Designing a minibinder for a 2OG-Fe(II) oxygenase

How does a small helical protein grip a sheet of strands? The site on this target, a 2OG-Fe(II) oxygenase, presents a broad spread of aromatic and aliphatic side chains along with arginines and lysines. A binder has to cover oily surface while accommodating charges that are costly to remove from water.

Target sequence: MFNWEPGRQGTGYEKLKIWNRWRYFSQFKWDIYLLRYPTGSGIPKHRDPVPKHRHYRLNIYLRNAKAGGVPEHDGAIISNRFFTLFRPDIHEHSVSTVTVGTRYVLSIGLSKLVVE

Starting binder, 94 residues: QLSPKARKRFDLLKKVIKSAMPLMKVVPEADDDGDFDIDNESYSAFEDAVEDVNDFLDEADDEDDDDDFDSLFDLDDEEREDIIEALQKFLKKQ

Structure prediction before any mutation:
């Protein structure tokens, strides 16, 4: 059953899992989500550490909210008005409250196992 | 099994994912070397796919004010499962 689920922060944004490849012995682990930010939703500043992994995320802005819903990152590998590629495990990031409309993002995550 | 509009949206999402995954695979290596070095052909394919999505959304807004991504994800349960399953089959081949 593929349904919209609340985001982890409980701030009103929602996610739809498209694909997840989290094989125990794999060097690389993938996740792909569609994200939906209805009016009134956002995400406060945070990080998403993944134990024993470097975590990379490509957020592709499919549809911007009419007002609010502005993403911010304290660092990025590539960032422009159409997408951002960054390290959510080490860089704080946020989405301001959507005040008009709905924001949609295609989010592709890759976690690389780090040998310690 | 998909309506024409739903199939178009699915094809655009698939194209974006298909071009984005090879790009994502090389990011950790480029990050470790200190310089981000993306193969120009892969990056161009990804930018083209994102442009196609943006063009489709612009066209849909002009033709129908109610046309947005909610219609893709507010399909009945059978249609939604068919789209996700087809996308997951494509992803297994990657």
């Amino acid at each position: 059953m593929f349904n919209w689920e609340p985001g982890r922060q409980g701030t009103g944004y929602e996610k739809l899992k498209i694909w997840n490849r989290w094989r125990y012995f794999s060097q690389f682990k993938w996740d792909i989500y569609l994200l939906r930010y209805p009016t009134g939703s956002g995400i406060p500043k945070h990080r998403d550490p993944v134990p024993k992994h470097r975590h990379y995320r490509l957020n592709i802005y499919l549809r911007n909210a009419k007002a609010g819903g502005v993403p911010e990152h304290d660092g990025a590998i590539i960032s422009n008005r159409f997408f951002t590629l960054f390290r959510p495990d080490i860089h704080e990031h946020s989405v301001s409250t959507v005040t008009v409309g709905t924001r949609y993002v295609l989010s592709i995550g890759l976690s690389k196992l780090v040998v310690e | 099994q998909l309506s024409p509009k739903a199939r178009k949206r699915f094809d655009l999402l698939k194209k974006v994912i298909k071009s984005a995954m090879p790009l994502m695979k090389v990011v950790p290596e480029a990050d470790d070397d200190g310089d981000f070095d993306i193969d120009n052909e892969s990056y161009s394919a990804f930018e083209d796919a994102v442009e196609d999505v943006n063009d489709f959304l612009d066209e849909a807004d002009d033709e129908d004010d109610d046309d947005d991504f909610d219609s893709l994800f507010d399909l009945d349960d059978e249609e939604r499962e068919d789209i996700i399953e087809a996308l997951q089959k494509f992803l297994k081949k990657q």

Every structure and binding outcome here comes from computation, and none has been measured in the laboratory.

At the start, binder helix 1 lies across target Trp19, Trp30 and Tyr56, helix 2 meets target Ile60 and Phe83, and helix 3 reaches target Phe2 and Ile18. Swaps are always in the binder, and target residues are labelled as such. Each mutant is compared with the parent sequence, the best design so far.

1. Can the mutant carrying Phe73Met and Ile84Val out-bind the parent sequence? Result: No, it is predicted to fall short. Loop residue 73 moves from target Leu34 to target Trp4 and Leu16. In helix 3, the shorter valine keeps target Phe2 but no longer reaches Leu16. Both swaps reduce nonpolar bulk, which may loosen the fit, though their effects cannot be separated.

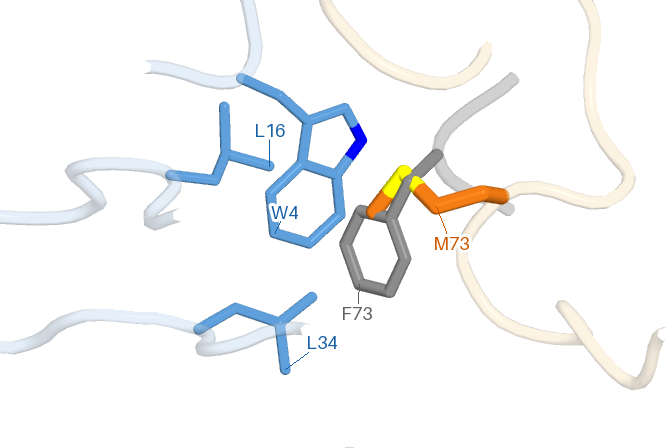
Phe73Met beside target Trp4, Leu16 and Leu34, with the old side chain gray, the new one orange and target residues blue. Only one of the repeated predictions is pictured each time, with dashes for its possible hydrogen bonds; a bond that most other predictions lack is treated as absent in the text.

2. Do Val16Phe, Pro28Glu, Asp70Phe and Glu81Leu impair binding? Result: Yes, predicted binding is severely impaired. In the parent sequence, Val16 touches target Leu106, Pro28 meets target Tyr56, Leu110 and Lys112, Asp70 hydrogen-bonds to target Tyr104, and Glu81 rests against target Phe2. The mutant cannot be placed reliably, so crowding or a buried charge is only a guess.

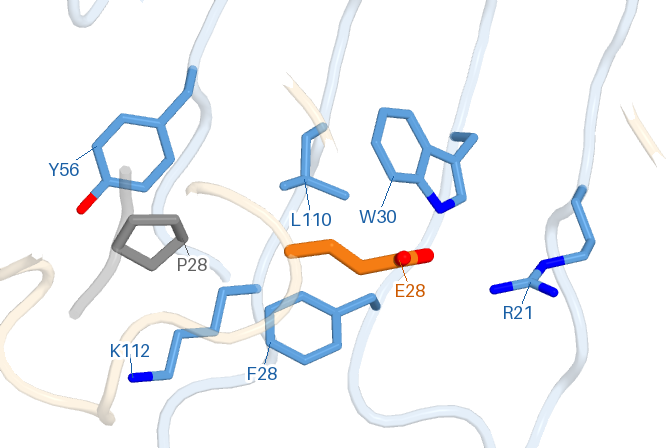
Pro28Glu overlaid on the parent's pose, near target Tyr56, Leu110 and Lys112.

3. Does Tyr43Phe improve binding? Result: No, it makes predicted binding far worse. Tyr43 in helix 2 lies against target Ile78 and Phe83. The swap removes only a hydroxyl, yet leaves no dependable model of the complex. The contacts do not explain so large a loss.

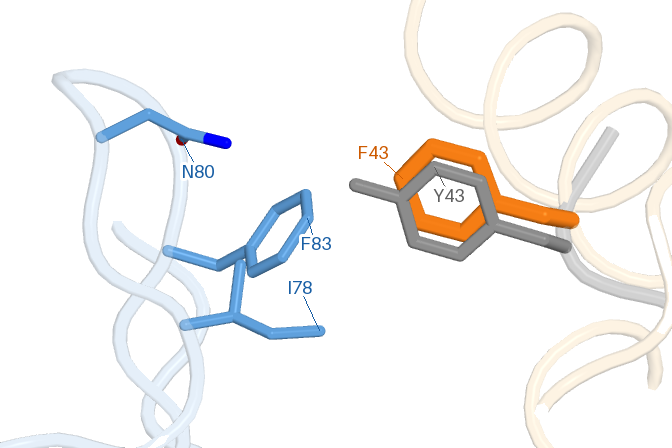
Tyr43Phe overlaid on the parent's pose, near target Ile78, Asn80 and Phe83.

4. Do Glu29Lys and Asn54Trp raise, lower or preserve binding? Result: They roughly preserve predicted binding. Position 29 in helix 1 has no lasting contact either way. In helix 2, tryptophan retains target Phe82, adds target Tyr61, Leu62 and Asn64, and hydrogen-bonds to that tyrosine's backbone. The wider contact brings no clear gain, and the parent sequence stays.

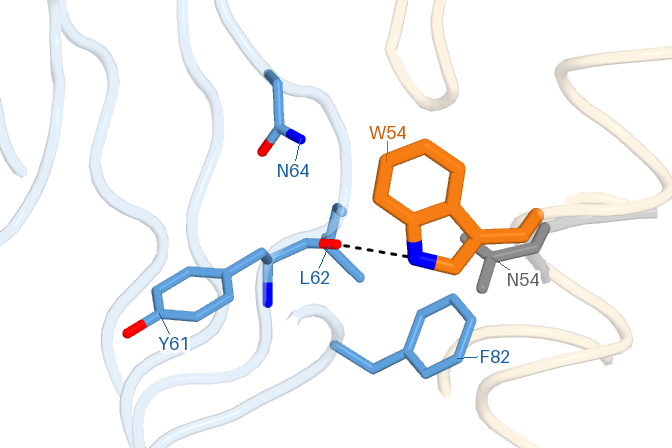
Asn54Trp among target Tyr61, Leu62, Asn64 and Phe82.

5. Would ordering Ile84Gly give you a better binder? Result: No, a far worse one is predicted. Ile84 in helix 3 sits against target Phe2 and Leu16, and with glycine the binder's placement becomes uncertain. Removing the side chain probably gives up that nonpolar contact and may also weaken the helix.

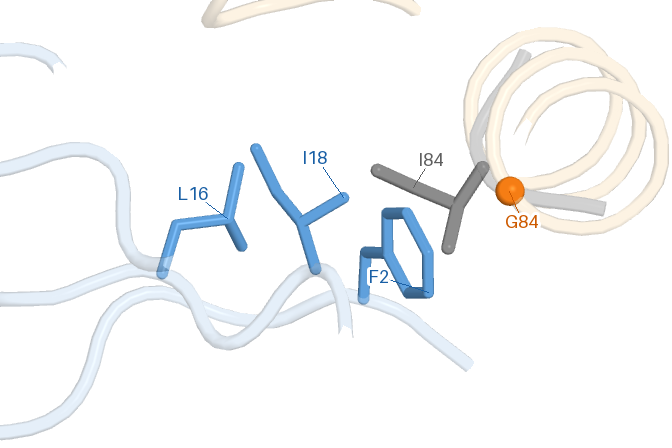
Ile84Gly beside target Phe2, Leu16 and Ile18.

6. Can the mutant with Ala20Asn, Leu57Ile, Asp67Glu and Gln88Ala out-bind the parent sequence? Result: No, it is predicted to fall far short. Originally, Ala20 grazes target Leu58 and Ile108, Leu57 grazes target Leu62, and Asp67 has no regular partner. Gln88 touches target Phe2 and hydrogen-bonds to the backbone of target Ile18. Losing that bond or putting a polar amide beside oily residues could hurt, but the mutant gives no trustworthy structure to check.

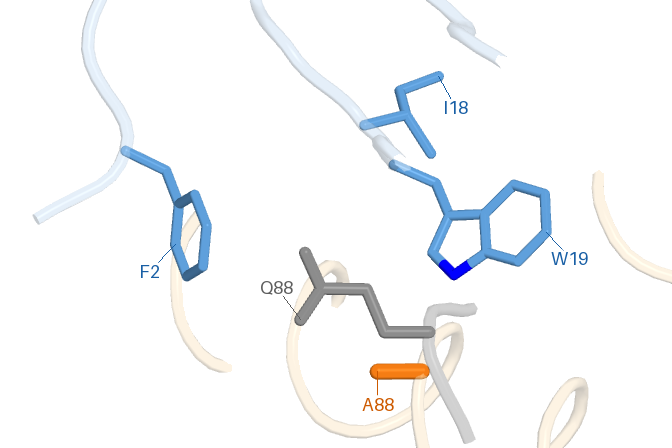
Gln88Ala overlaid on the parent's pose, near target Phe2, Ile18 and Trp19.

7. Do Ala20Gly and Phe36Lys impair binding? Result: Yes, predicted binding drops sharply. Loop residue Phe36 covers target Ile77, Ile78 and Leu85, a patch with no charge to pair with lysine. Glycine may also loosen helix 1. Either could explain why the mutant finds no convincing position.

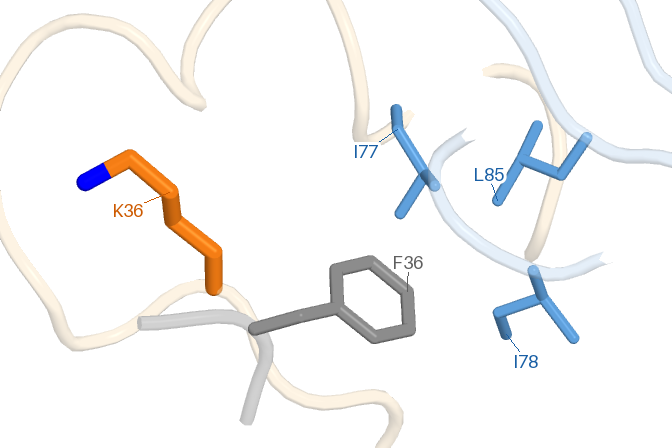
Phe36Lys overlaid on the parent's pose, near target Ile77, Ile78 and Leu85.

8. Does Leu87His improve binding? Result: No, it makes modelled binding worse. Leucine in helix 3 contacts target Ile18, whereas histidine meets target Trp19 and Trp30. Nearby, Ile84 loses target Phe2, suggesting that the more polar ring disturbs how this helix sits.

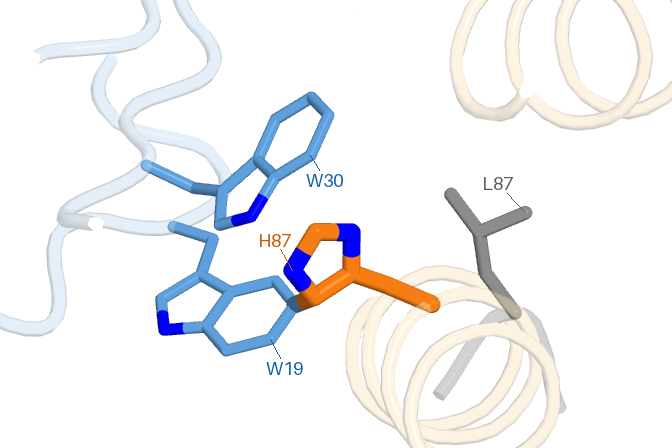
Leu87His near target Trp19 and Trp30, with the parent overlaid on the new pose.

9. Does Leu13Tyr raise, lower or preserve binding? Result: It greatly lowers predicted binding. Leu13 in helix 1 fits against target Leu34, while tyrosine only brushes target Leu62 and Leu106. Farther away, Asp31 loses its salt bridge to target Arg87. The larger, polar-tipped ring seems to suit this aliphatic patch poorly.

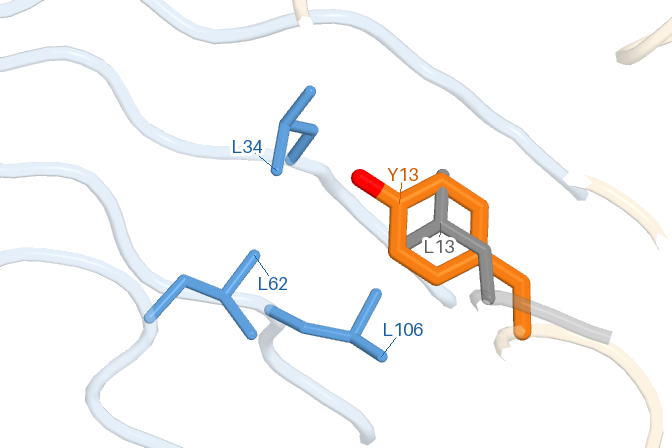
Leu13Tyr among target Leu34, Leu62 and Leu106.

10. Would ordering Asp61Trp give you a better binder? Result: No, a much worse one is expected. Aspartate in helix 2 just reaches target Arg63, while tryptophan leans on target Lys66. The binder shifts, and Met21 loses target Trp30, so the new contact may come at the expense of the overall fit.

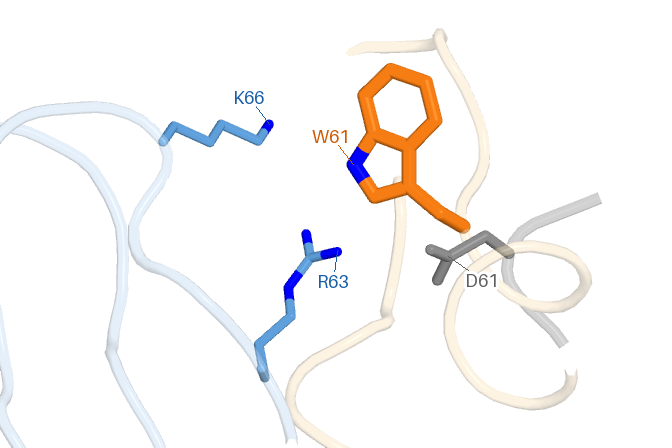
Asp61Trp beside target Arg63 and Lys66.

11. Can the mutant with Asp32Leu and Leu57Arg out-bind the parent sequence? Result: Yes, it is predicted to, and it becomes the new parent. Loop residue 32 trades salt bridges with target Arg54 and Lys112 for contact with target Gly75 and Ala76. In helix 2, where leucine merely skims target Leu62, arginine hydrogen-bonds to the backbone of target Tyr61 and Leu62. Its reach and hydrogen-bond donors plausibly suit that strand, but neither swap is tested alone.

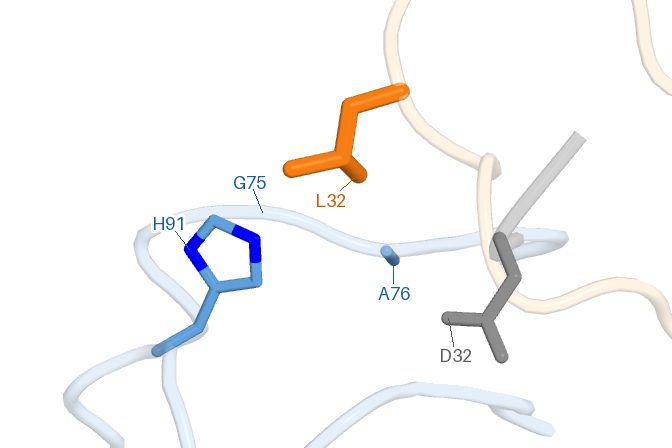
Asp32Leu near target Gly75, Ala76 and His91, with the previous parent overlaid on the new pose.

12. Does Pro28Ala impair binding? Result: No, it improves predicted binding and is carried forward. In the parent sequence, Pro28 makes a backbone hydrogen bond to target Tyr56. Alanine instead nestles against target Tyr56 and Leu110, with its backbone bonding to target Lys112. Asp31 also gains salt bridges to target Arg54 and Lys112. Removing proline's constraint may let the end of helix 1 settle more comfortably.

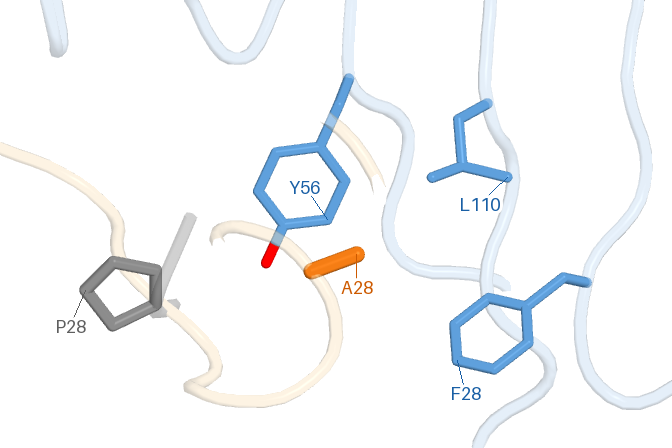
Pro28Ala near target Phe28, Tyr56 and Leu110, with the previous parent overlaid on the new pose.

13. Do Asp70Asn and Leu91Glu improve binding? Result: No, predicted binding worsens. Loop residue 70, now without a steady partner in the parent, gains a hydrogen bond to target Tyr104. In helix 3, Glu91 keeps target Trp19 and forms a salt bridge with target Arg21, but gives up target Ile32. Ile84 also loses target Phe2 and Leu16. The polar gains apparently fail to repay the lost nonpolar contact.

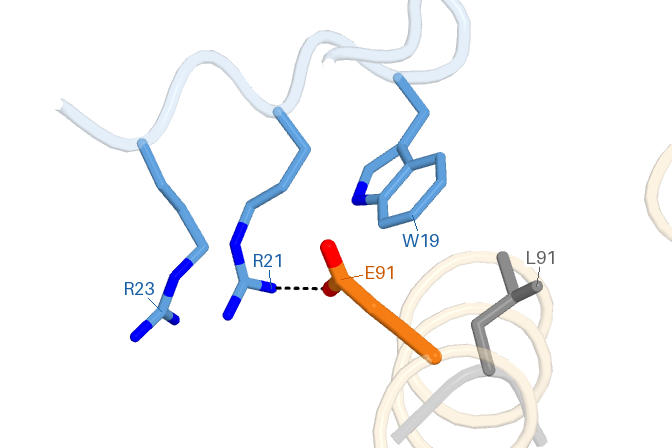
Leu91Glu near target Trp19, Arg21 and Arg23, with the parent overlaid on the new pose.

14. Do Arg80His and Leu91Met raise, lower or preserve binding? Result: They leave predicted binding about the same, and neither is kept. Position 80 in helix 3 has no persistent contact before or after. Methionine, flexible and nonpolar, retains leucine's partners, target Trp19 and Ile32, which may explain the tie. Its backbone also gains a hydrogen bond to that tryptophan.

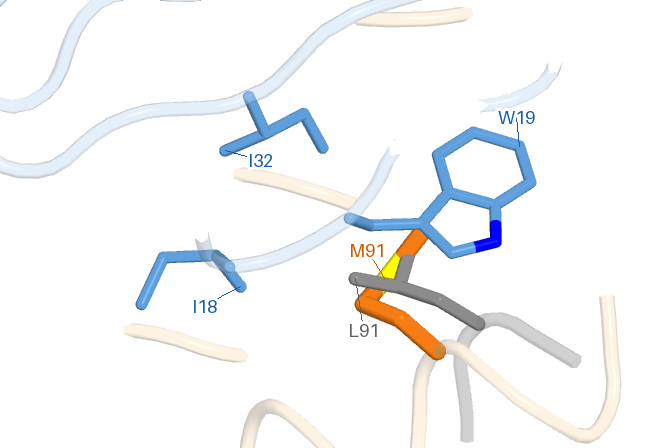
Leu91Met beside target Ile18, Trp19 and Ile32.

15. Would ordering Phe73Ala, Ile84Lys, Leu91Phe and Lys92Arg together give you a better binder? Result: No, a worse one is predicted. Ala73 loses the ring's contacts with target Leu34 and Tyr104. Lys84 leaves target Phe2 and Leu16 and brings a positive charge near target Arg21. Phe91 keeps target Trp19 but exchanges target Ile32 for Trp30, and position 92 loses its faint contact with target Trp19. Lost packing and repulsion may both contribute.

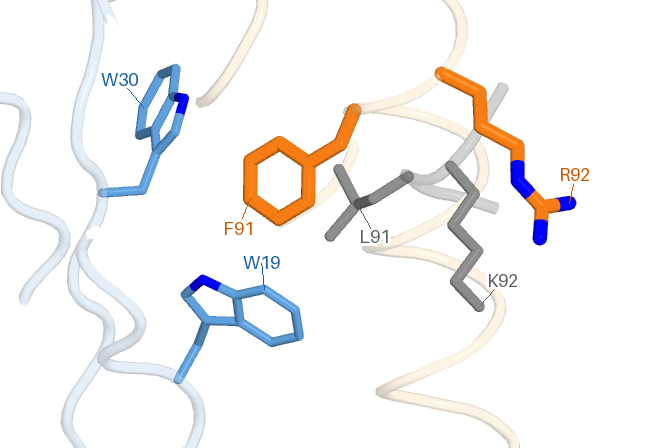
Leu91Phe and Lys92Arg near target Trp19 and Trp30, with the parent overlaid on the new pose.

16. Can the mutant with Ile38Leu, Glu41Pro, Phe69Pro and Arg80Lys out-bind the parent sequence? Result: Yes, in the prediction it can, and all four swaps are kept. Leu38 stays on target Ile78, position 41 still has no regular partner, and Lys80 grazes target Phe2. Loop residue 69 releases target Leu62 and makes a backbone hydrogen bond to target Arg63, while Leu72 takes up the released leucine. The prolines may stiffen useful backbone shapes, though no single swap can be credited.

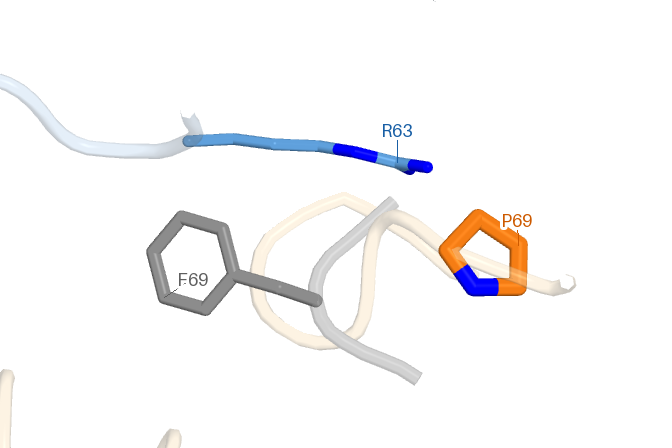
Phe69Pro near target Arg63, with the previous parent overlaid on the new pose.

17. Do Leu13Arg and Glu81Gln impair binding? Result: Yes, predicted binding is impaired. Arg13 only skims target Leu62, against which leucine sits closely. Gln81 stays against target Met1 and Phe2, moving its hydrogen bond from the former's backbone to the latter's. Elsewhere, Met21 loses target Trp19. Charge in an oily patch is a plausible cause, although it is not isolated here.

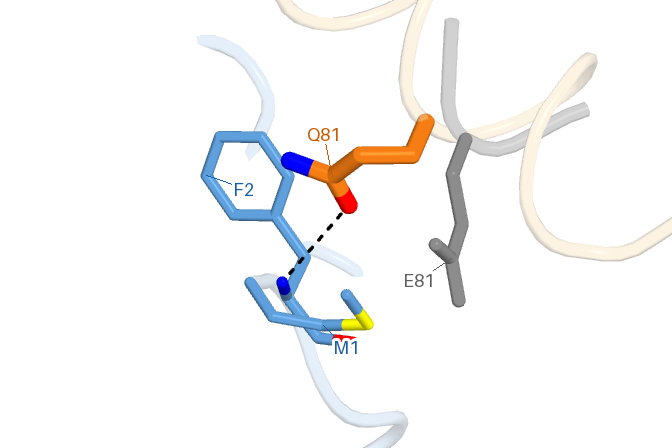
Glu81Gln beside target Met1 and Phe2.

The best design is mutant 16, predicted to bind far better than the start. It carries Pro28Ala, Asp32Leu, Ile38Leu, Glu41Pro, Leu57Arg, Phe69Pro and Arg80Lys.

Final sequence: QLSPKARKRFDLLKKVIKSAMPLMKVVAEADLDGDFDLDNPSYSAFEDAVEDVNDFRDEADDEDDDDDPDSLFDLDDEEKEDIIEALQKFLKKQ

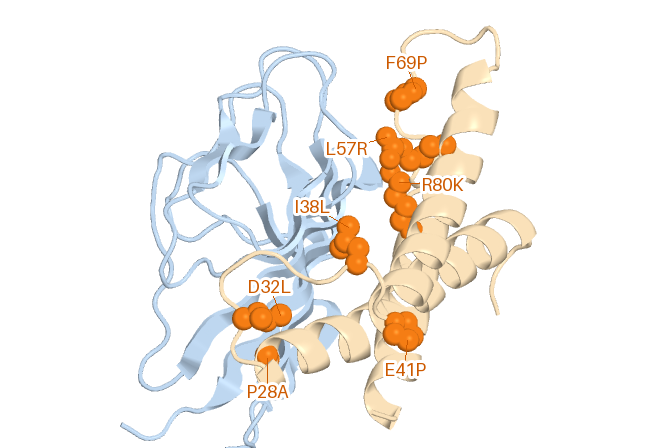
The final complex, with the target pale blue, the binder pale orange and side chains that differ from the start as orange spheres.

What does this target want? The predictions favor a broad nonpolar face. In helix 1, Leu13, Val16, Ile17, Met21 and Met24 cover the strands, with a small alanine at 28. Phe36, Tyr43 and Phe46 supply aromatic contact around target Ile78 and Phe83, and Phe73 covers target Leu34 and Tyr104. Helix 3 does best with aliphatic residues at 84, 87 and 91, although methionine appears tolerated at 91. Around this face, the favored design pairs Asp31 and Asp33 with the target's positive charges and uses Arg57, Glu81 and Gln88 to hydrogen-bond to its backbone.

The predictions argue against tyrosine at 13, phenylalanine at 43, tryptophan at 61, glycine at 84 and histidine at 87. Less directly, the combined swaps warn against charge at 13, 28, 36, 84 and 91. New contacts alone do not ensure better predicted binding, so weigh each against what it displaces.